# A nanobody against the helix and strand edge of CheR

How do you grip a surface where charged and greasy side chains sit side by side? That was the problem posed by this site on the chemotaxis protein methyltransferase CheR. One helix mixed glutamates with hydrophobic residues, and beside it ran the edge of a β-strand. Covering such a surface can bury carbon usefully, but it also takes water away from polar groups, which then need new partners.

Target sequence: MSETTPLRVLLVDDNDLAAELLAEFVGIVGHQVHVAGTATEGLALATEHAPQVAIVDIILPDMDGYQLAKRLRAQFGANLLILALSGLPRNADHADDAVFDGWLEKPVDLAALESRLQQAAAERAS

Starting nanobody: QVQLVESGGGLVQAGGSLRLSCAASGFLVSDVASGWYRQAPGKEREFVAAISRILGGTYYADSVKGRFTISRDNAKNTVYLQMNSLKPEDTAVYYCAVLLRLGGGRTYYKLYWGQGTQVTVSS

Computed backbone of the complex, before any changes:
């Protein structure tokens, strides 16, 4: 039987309550979650903990989320799943859109997020 | 210092009911998300139910929806799992779990587990 392995998840979101709710959900379904309120903190946590999934808010206080995602992609390559978190629909014409493996439009559909995380865990077990 | 003690397990006939309790010490259950997991022989531990700290909402695995109810009594510092319409497939060790927030700024979330209580459902 293929096992679902807990993922190391990084969440970068400066909205404290929304970030806590999302981290609570991801944690209670079995994954390890680190939370950063800025892109700078997110990069430090990524270096320290080597996440397998990063959920990155597009609007951050110190760096836009596209720039953060580019730096994460450069450091971790294809082994890191990068999901955008935004109040806006995905803009496929944005020059850096391809850096994201997925797009979570606010308010986040938790069932859809759970399914995407289960898929990521299954892909890594194979 | 942090301790979770499950109780209420036992042997029950199919179609019956049991209520599991998880008494917590060393922290307040109102400060954490809480849940129940189970592990059947030869299988991986699986999620059963959770209750959110922030909004008080509840979540259930599809296999138990409509039959199991999670609840929390903050005054008794205890989490409950009411299990109705039990099936032999529900036979497992049931674990209470809480989601602890660690680090100076509460930046890290990890599950902490109890010792488990056996539920056996006979046909």
């Amino acid at each position: 039987m293929s096992e679902t392995t807990p993922l190391r998840v990084l969440l970068v979101d400066d909205n404290d309550l929304a970030a806590e709710l999302l981290a609570e959900f991801v944690g209670i379904v079995g994954h390890q979650v680190h939370v950063a309120g800025t892109a700078t903190e997110g990069l430090a946590l990524a270096t320290e903990h080597a996440p397998q999934v990063a959920i990155v808010d597009i609007i951050l206080p110190d760096m836009d989320g596209y720039q953060l995602a580019k730096r994460l992609r450069a450091q971790f390559g294809a082994n890191l799943l990068i999901l955008a978190l935004s109040g806006l629909p995905r803009n496929a014409d944005h020059a850096d859109d391809a850096v994201f493996d997925g797009w979570l439009e606010k308010p986040v559909d938790l069932a859809a997020l759970e399914s995407r995380l289960q898929q990521a865990a299954a892909e890594r077990a194979s | 210092q942090v301790q979770l003690v499950e109780s209420g397990g036992g042997l029950v006939q199919a179609g019956g009911s049991l209520r599991l309790s998880c008494a917590a010490s060393g922290f307040l259950v109102s400060d954490v998300a809480s849940g129940w997991y189970r592990q059947a022989p030869g299988k991986e531990r699986e999620f059963v139910a959770a209750i959110s700290r922030i909004l008080g909402g509840t979540y259930y695995a599809d296999s138990v929806k409509g039959r199991f109810t999670i609840s929390r009594d903050n005054a008794k510092n205890t989490v409950y799992l009411q299990m109705n319409s039990l099936k032999p497939e529900d036979t497992a060790v049931y674990y209470c779990a809480v989601l602890l927030r660690l680090g100076g700024g509460r930046t890290y979330y990890k599950l902490y587990w109890g010792q488990g209580t056996q539920v056996t459902v006979s046909s």

Residues are numbered sequentially along each chain, without an antibody numbering scheme. Every structure and outcome here came from a computational model, so these are plausible predictions that nobody has measured. In each round, a script edited the best design so far, and the edits were kept only if the prediction improved.

## The strand edge and CDR3

We began with Tyr108 to Asp in the binder's CDR3. With the starting design as the baseline, this edit lowered predicted affinity. The tyrosine had rested against the target's His34, whereas aspartate only grazed His34 and Val33. A short, negative side chain was probably a poor replacement near an already acidic surface, and the edit was dropped.

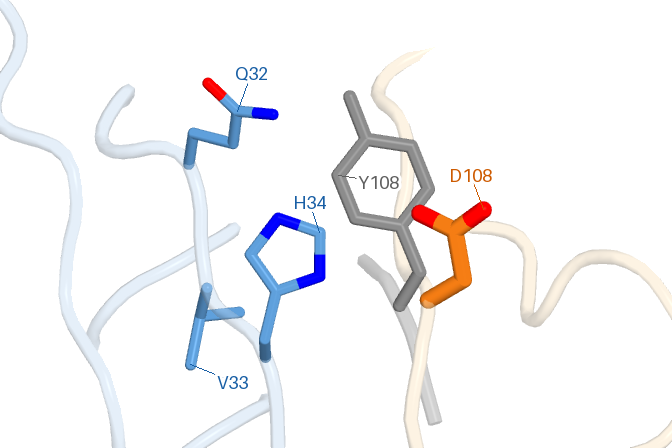
Tyr108 to Asp beside the target's Gln32, Val33 and His34, with the old side chain gray, the new one orange and target residues blue. These views use one predicted model apiece and draw its polar contacts as dashes; a bond that most other predictions lack is treated as absent in the text.

Round two combined Tyr59 to Met, Leu99 to Ile and Tyr109 to Ser. Compared with the starting design, the set was predicted to reduce affinity, and it was discarded. The model could not place this variant reliably. Binder Leu99 had lain on the target's Glu24 and Gly27, while Tyr109 had spanned helix and strand, touching Ala23, Val33 and Val35. I suspect the loss of that ring, though three simultaneous edits could not prove it.

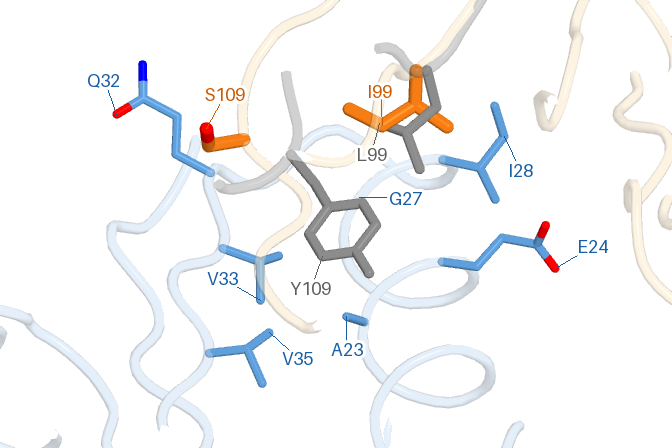
Tyr109 to Ser and Leu99 to Ile, laid onto the earlier pose, near target residues including Ala23, Glu24, Gly27, Val33 and Val35.

## CDR2 and the acidic helix

In round three, the Arg53 to Leu variant showed improved predicted binding and became the best design so far. Arginine had formed a salt bridge with the target's Glu20. Leucine gave that up but kept the backbone hydrogen bond to Glu24. Binder Ile54 gained its own backbone bond to Glu24, and framework Phe47 reached the target's Ile28. Perhaps the loop settled better without the arginine, while binder Arg101 supplied a charge partner for Glu20.

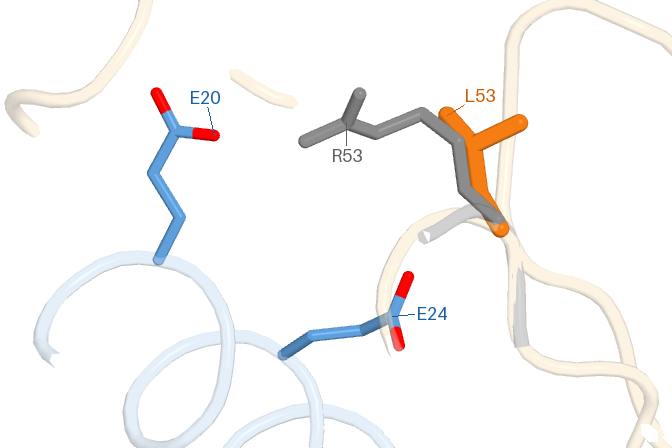
Arg53 to Leu beside the target's Glu20 and Glu24.

Round four applied Ile54 to Leu, Arg101 to Ala and Lys110 to Glu. The result was a binder predicted to be equivalent to the best design so far, so none was kept. Leu54 preserved the contacts with the target's Glu20 and Glu24, Ala101 lost the salt bridge, and Glu110 only brushed the target's Gln32. That bridge looked dispensable here, unless new packing of binder Leu55 on the target's Phe25 masked its loss.

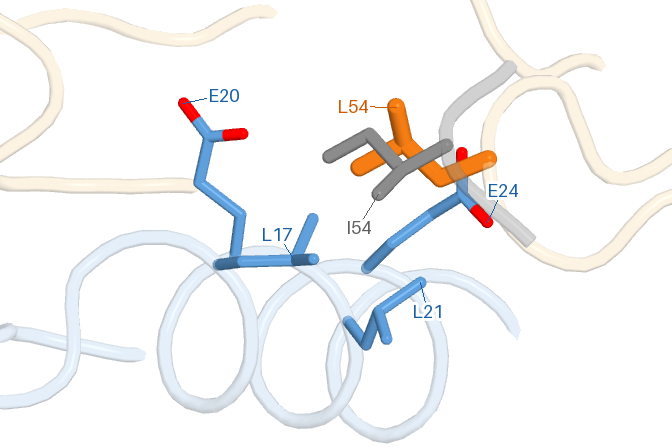
Ile54 to Leu near the target's Leu17, Glu20, Leu21 and Glu24.

Round five tested Lys110 to Glu alone. If I had to sum up the prediction in a word, it would be neutral. Either side chain lay against the target's Gln32, which is uncharged and might accept both. Binder Tyr108 lost a hydrogen bond to Gln32, while Arg106 gained a salt bridge to the target's Glu20. Lysine stayed.

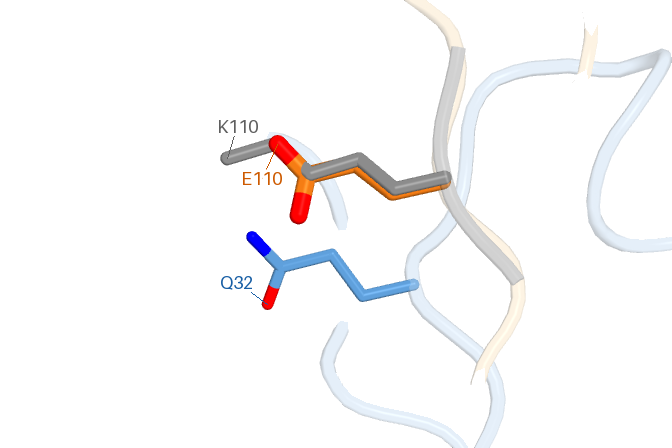
Lys110 to Glu beside the target's Gln32.

I'd call round six, Gly57 to Ile, neutral for predicted binding. Neither residue at this CDR2 position made lasting contact with the target, so the added bulk apparently had nothing to grip. Glycine was retained.

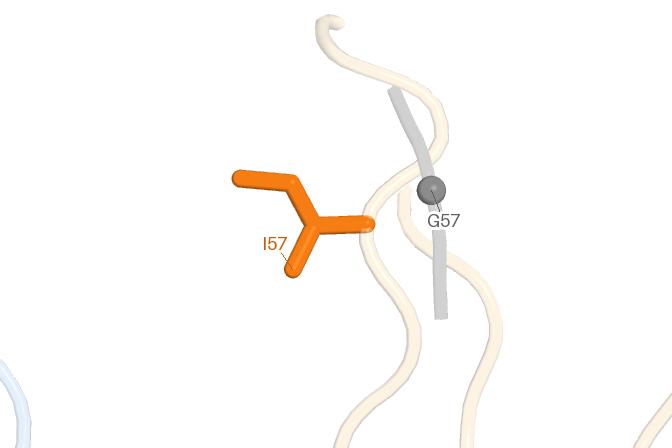
Gly57 to Ile, with no target residue close enough to be drawn.

Round seven's Leu55 to Val kept predicted affinity at the level of the best design so far. Leucine had packed against the target's Leu21, which the shorter valine hardly reached. Binder Tyr59 picked up contact with the target's Ile28, possibly compensating. The edit was not carried forward.

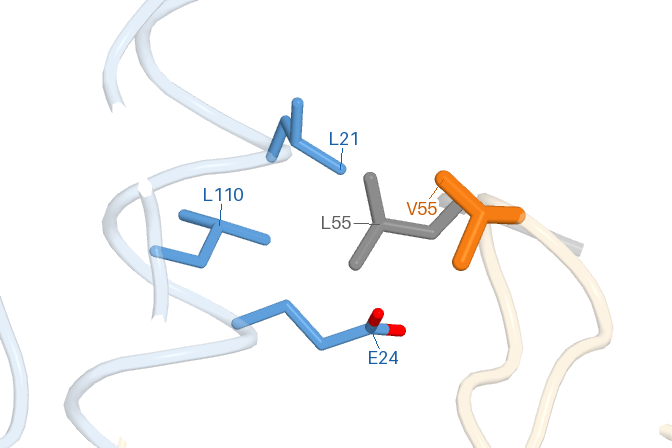
Leu55 to Val near the target's Leu21, Glu24 and Leu110.

Round eight brought Ile54 to Thr, Arg101 to Tyr and Tyr108 to Val. Compared with the best design so far, these were predicted to reduce affinity sharply, and they were rejected. No dependable pose emerged. The original residues had covered the target's Glu20 and Glu24, paired with Glu20, and engaged Gln32 and His34, respectively. Disturbing helix and strand contacts together may have been too much, but no single edit could be blamed.

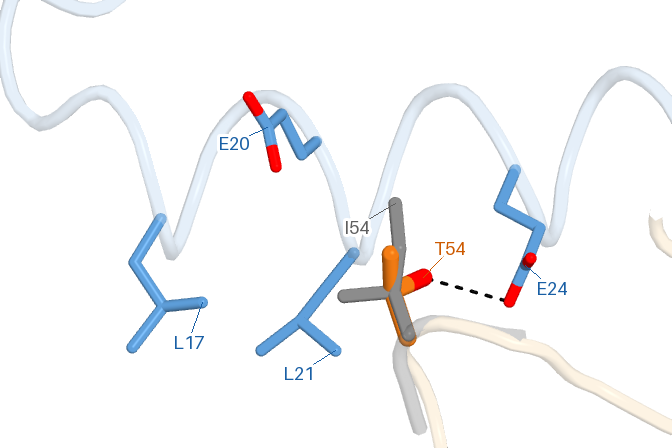
Ile54 to Thr near the target's Leu17, Glu20, Leu21 and Glu24.

## Polar partners across helix and strand

In round nine, the variant with Arg101 to Lys, Thr107 to Tyr and Leu111 to Ser showed unchanged predicted binding and was set aside. Lysine maintained the salt bridge to the target's Glu20. Tyr107 kept the backbone pairing with the target's Val35 and added packing and a hydrogen bond at Glu20. Ser111 gave up only glancing contacts, but binder Tyr108 and Lys110 loosened their hold on the target's Gln32. Gains and losses may have cancelled.

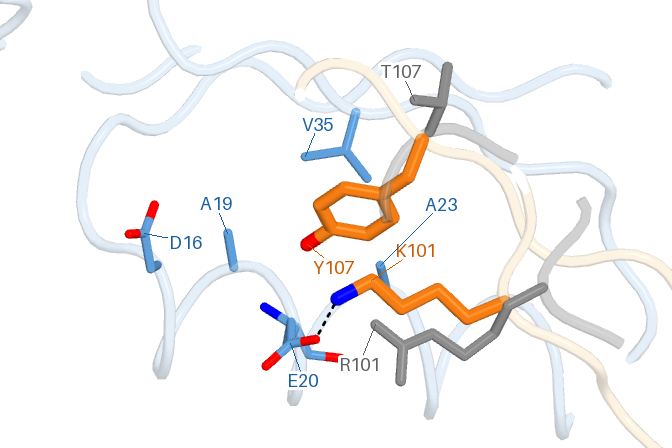
Thr107 to Tyr and Arg101 to Lys near target residues including Glu20, Ala23 and Val35.

Round ten applied Ser52 to Asn and Leu53 to His, yielding a binder predicted to be looser, so both were dropped. Histidine hydrogen-bonded to the target's Glu20 and Glu24, but asparagine lost serine's bond to Glu24. Binder Ile54 also lost its backbone bond there, and Ala33 and Phe47 came off the target's Ile28. Framework Glu44 sat close to the like-charged target Glu3. The new polar contacts seemed to come at the expense of the overall fit.

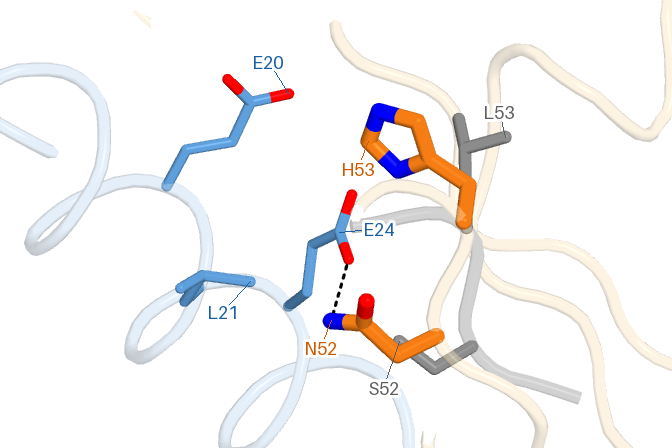
Leu53 to His and Ser52 to Asn beside the target's Glu20, Leu21 and Glu24.

Round eleven combined Leu100 to Arg, Tyr108 to Val and Lys110 to Glu. In a word, the prediction was better, and this became the best design so far. Position 100 made no persistent target contact before or after. Val108 still touched the target's His34 but left Gln32, which now hydrogen-bonded to binder Glu110. Since Glu110 alone had been neutral, it may have benefited from a smaller neighbour, although Arg100 could also have contributed. Valine at 108 was evidently tolerable, despite round eight.

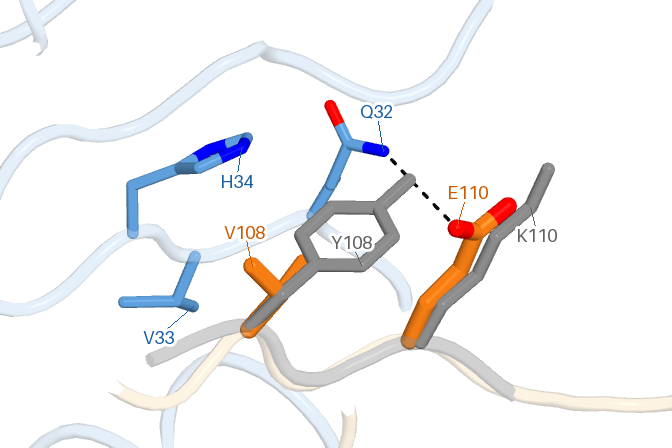
Tyr108 to Val and Lys110 to Glu beside the target's Gln32, Val33 and His34.

I'd call round twelve's Ser52 to Ala, Ile54 to Leu and Arg106 to Asn a predicted winner, and all three were carried forward. Alanine surrendered a hydrogen bond to the target's Glu24. Leu54 retained its backbone bond to Glu24 but left the target's Leu21, and Asn106 lost only faint strand contacts. Meanwhile, binder Leu55 reached the target's Phe25, and Leu99 met Ile28 as binder Ala33 left it. Better hydrophobic seating was a plausible explanation, with no one edit earning the credit.

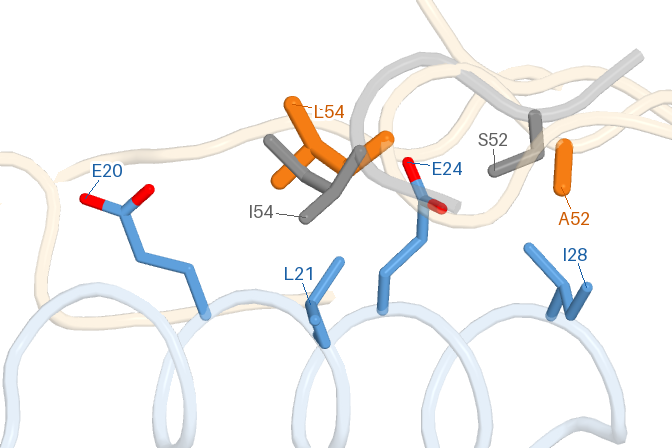
Ile54 to Leu and Ser52 to Ala near the target's Glu20, Leu21, Glu24 and Ile28.

## The helix face and its flanking strand

Round thirteen made Ala52 to Ser, Leu54 to Ile and Leu55 to Gly. Against the best design so far, this lowered predicted affinity greatly and was discarded. Serine regained its bond to the target's Glu24, and isoleucine returned to Leu21. Glycine, however, lost leucine's packing on the target's Leu21 and Phe25 and its backbone bond to Glu24, and the whole binder shifted. The other two edits restored previously workable residues, so glycine was the likeliest cause. Valine had sufficed earlier, but having no side chain probably left a gap and a floppier loop.

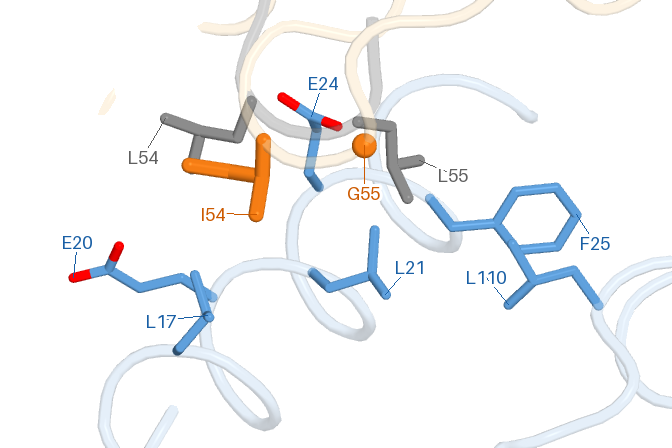
Leu54 to Ile and Leu55 to Gly near target residues including Leu21, Glu24 and Phe25.

Round fourteen's Ala33 to Leu, in CDR1, was predicted to reduce affinity severely compared with the best design so far. Alanine had sat directly against the target's Glu24, and with leucine the model found no convincing arrangement. The larger side chain most likely did not fit, so alanine stayed.

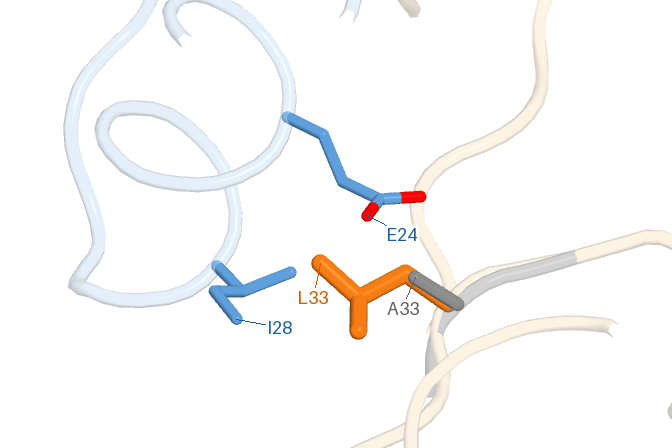
Ala33 to Leu, laid onto the earlier pose, beside the target's Glu24 and Ile28.

In round fifteen, the variant with Leu53 to Ile and Val108 to Thr showed improved predicted binding and became the best design so far. Ile53 kept the backbone bond to the target's Glu24. Threonine, shaped much like valine, still packed on the target's His34 and added a hydrogen bond to it, though binder Tyr109 lost its packing on the target's Val33. The uncharged hydroxyl offered a plausible gain, but the two edits were never separated.

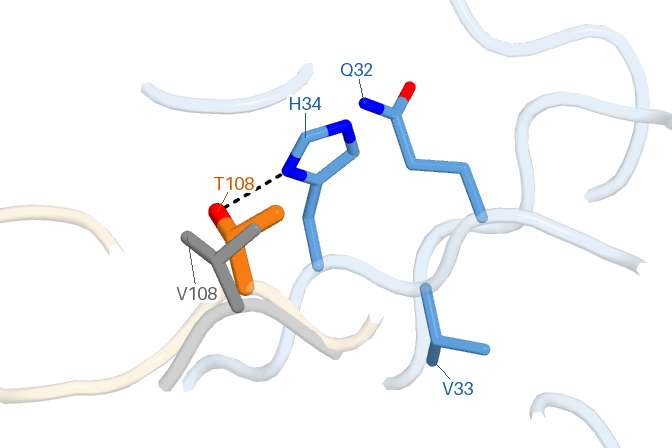
Val108 to Thr beside the target's Gln32, Val33 and His34.

Round sixteen applied Leu28 to Thr, Thr107 to Ser and Glu110 to Lys, yielding a binder predicted to be much looser, and the set was rejected. Binder position 28 stayed clear of the target, and Ser107 kept the backbone pairing with the target's Val35. Lys110 lost the hydrogen bond to the target's Gln32. Farther off, binder Arg101, Phe47 and Tyr59 lost contact with the target's Glu20, Val29 and Phe25, respectively. The local changes did not readily explain so large a drop.

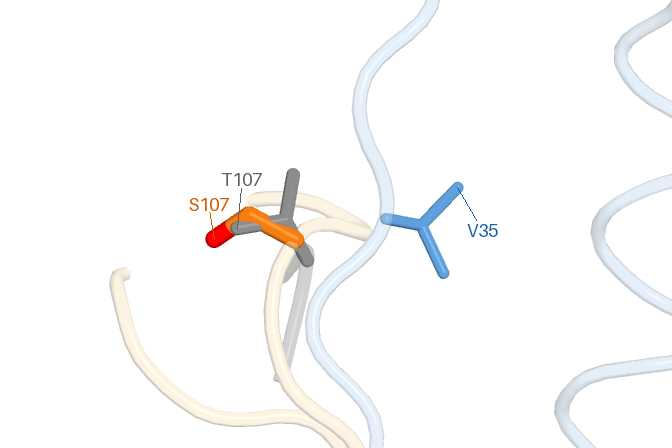
Thr107 to Ser beside the target's Val35.

## What this target wants

The overall best was the design from round fifteen, with a confidently modelled interface and predicted binding far better than at the start. It differed by Ala52, Ile53, Leu54, Arg100, Asn106, Thr108 and Glu110.

Final nanobody: QVQLVESGGGLVQAGGSLRLSCAASGFLVSDVASGWYRQAPGKEREFVAAIAILLGGTYYADSVKGRFTISRDNAKNTVYLQMNSLKPEDTAVYYCAVLRRLGGGNTTYELYWGQGTQVTVSS

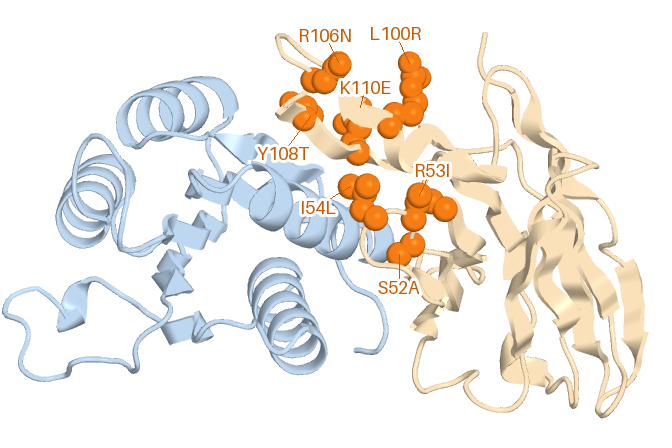
The final complex, with the target pale blue, the binder pale orange and side chains that differ from the start as orange spheres.

On the helix, the predictions favored a hydrophobic CDR2 that bonded to the target's Glu24 through the backbone of binder positions 53 to 55. That meant leucine or isoleucine at 53 and 54, and leucine at 55 to cover the target's Leu21 and Phe25. Binder positions 33 and 52 were best kept small. Binder Leu99 and the framework covered the region around the target's Ile28, while Arg101 paired with Glu20, a bridge that did not appear essential.

Along the strand, the predictions favored backbone pairing from binder positions 107 and 109 to the target's Val35 and Val33, with the Tyr109 ring reaching across to the helix. They also favored a small, uncharged threonine at 108 for the target's His34, alongside glutamate at 110 for Gln32.

The clearest things to avoid were bulk at binder position 33 and aspartate at 108. Glycine at 55, serine at 109 and the Asn52 and His53 pair were also suspect, though tested only in combinations. Above all, an extra salt bridge or hydrogen bond did not guarantee tighter predicted binding, and seemed to help only when the surrounding fit survived.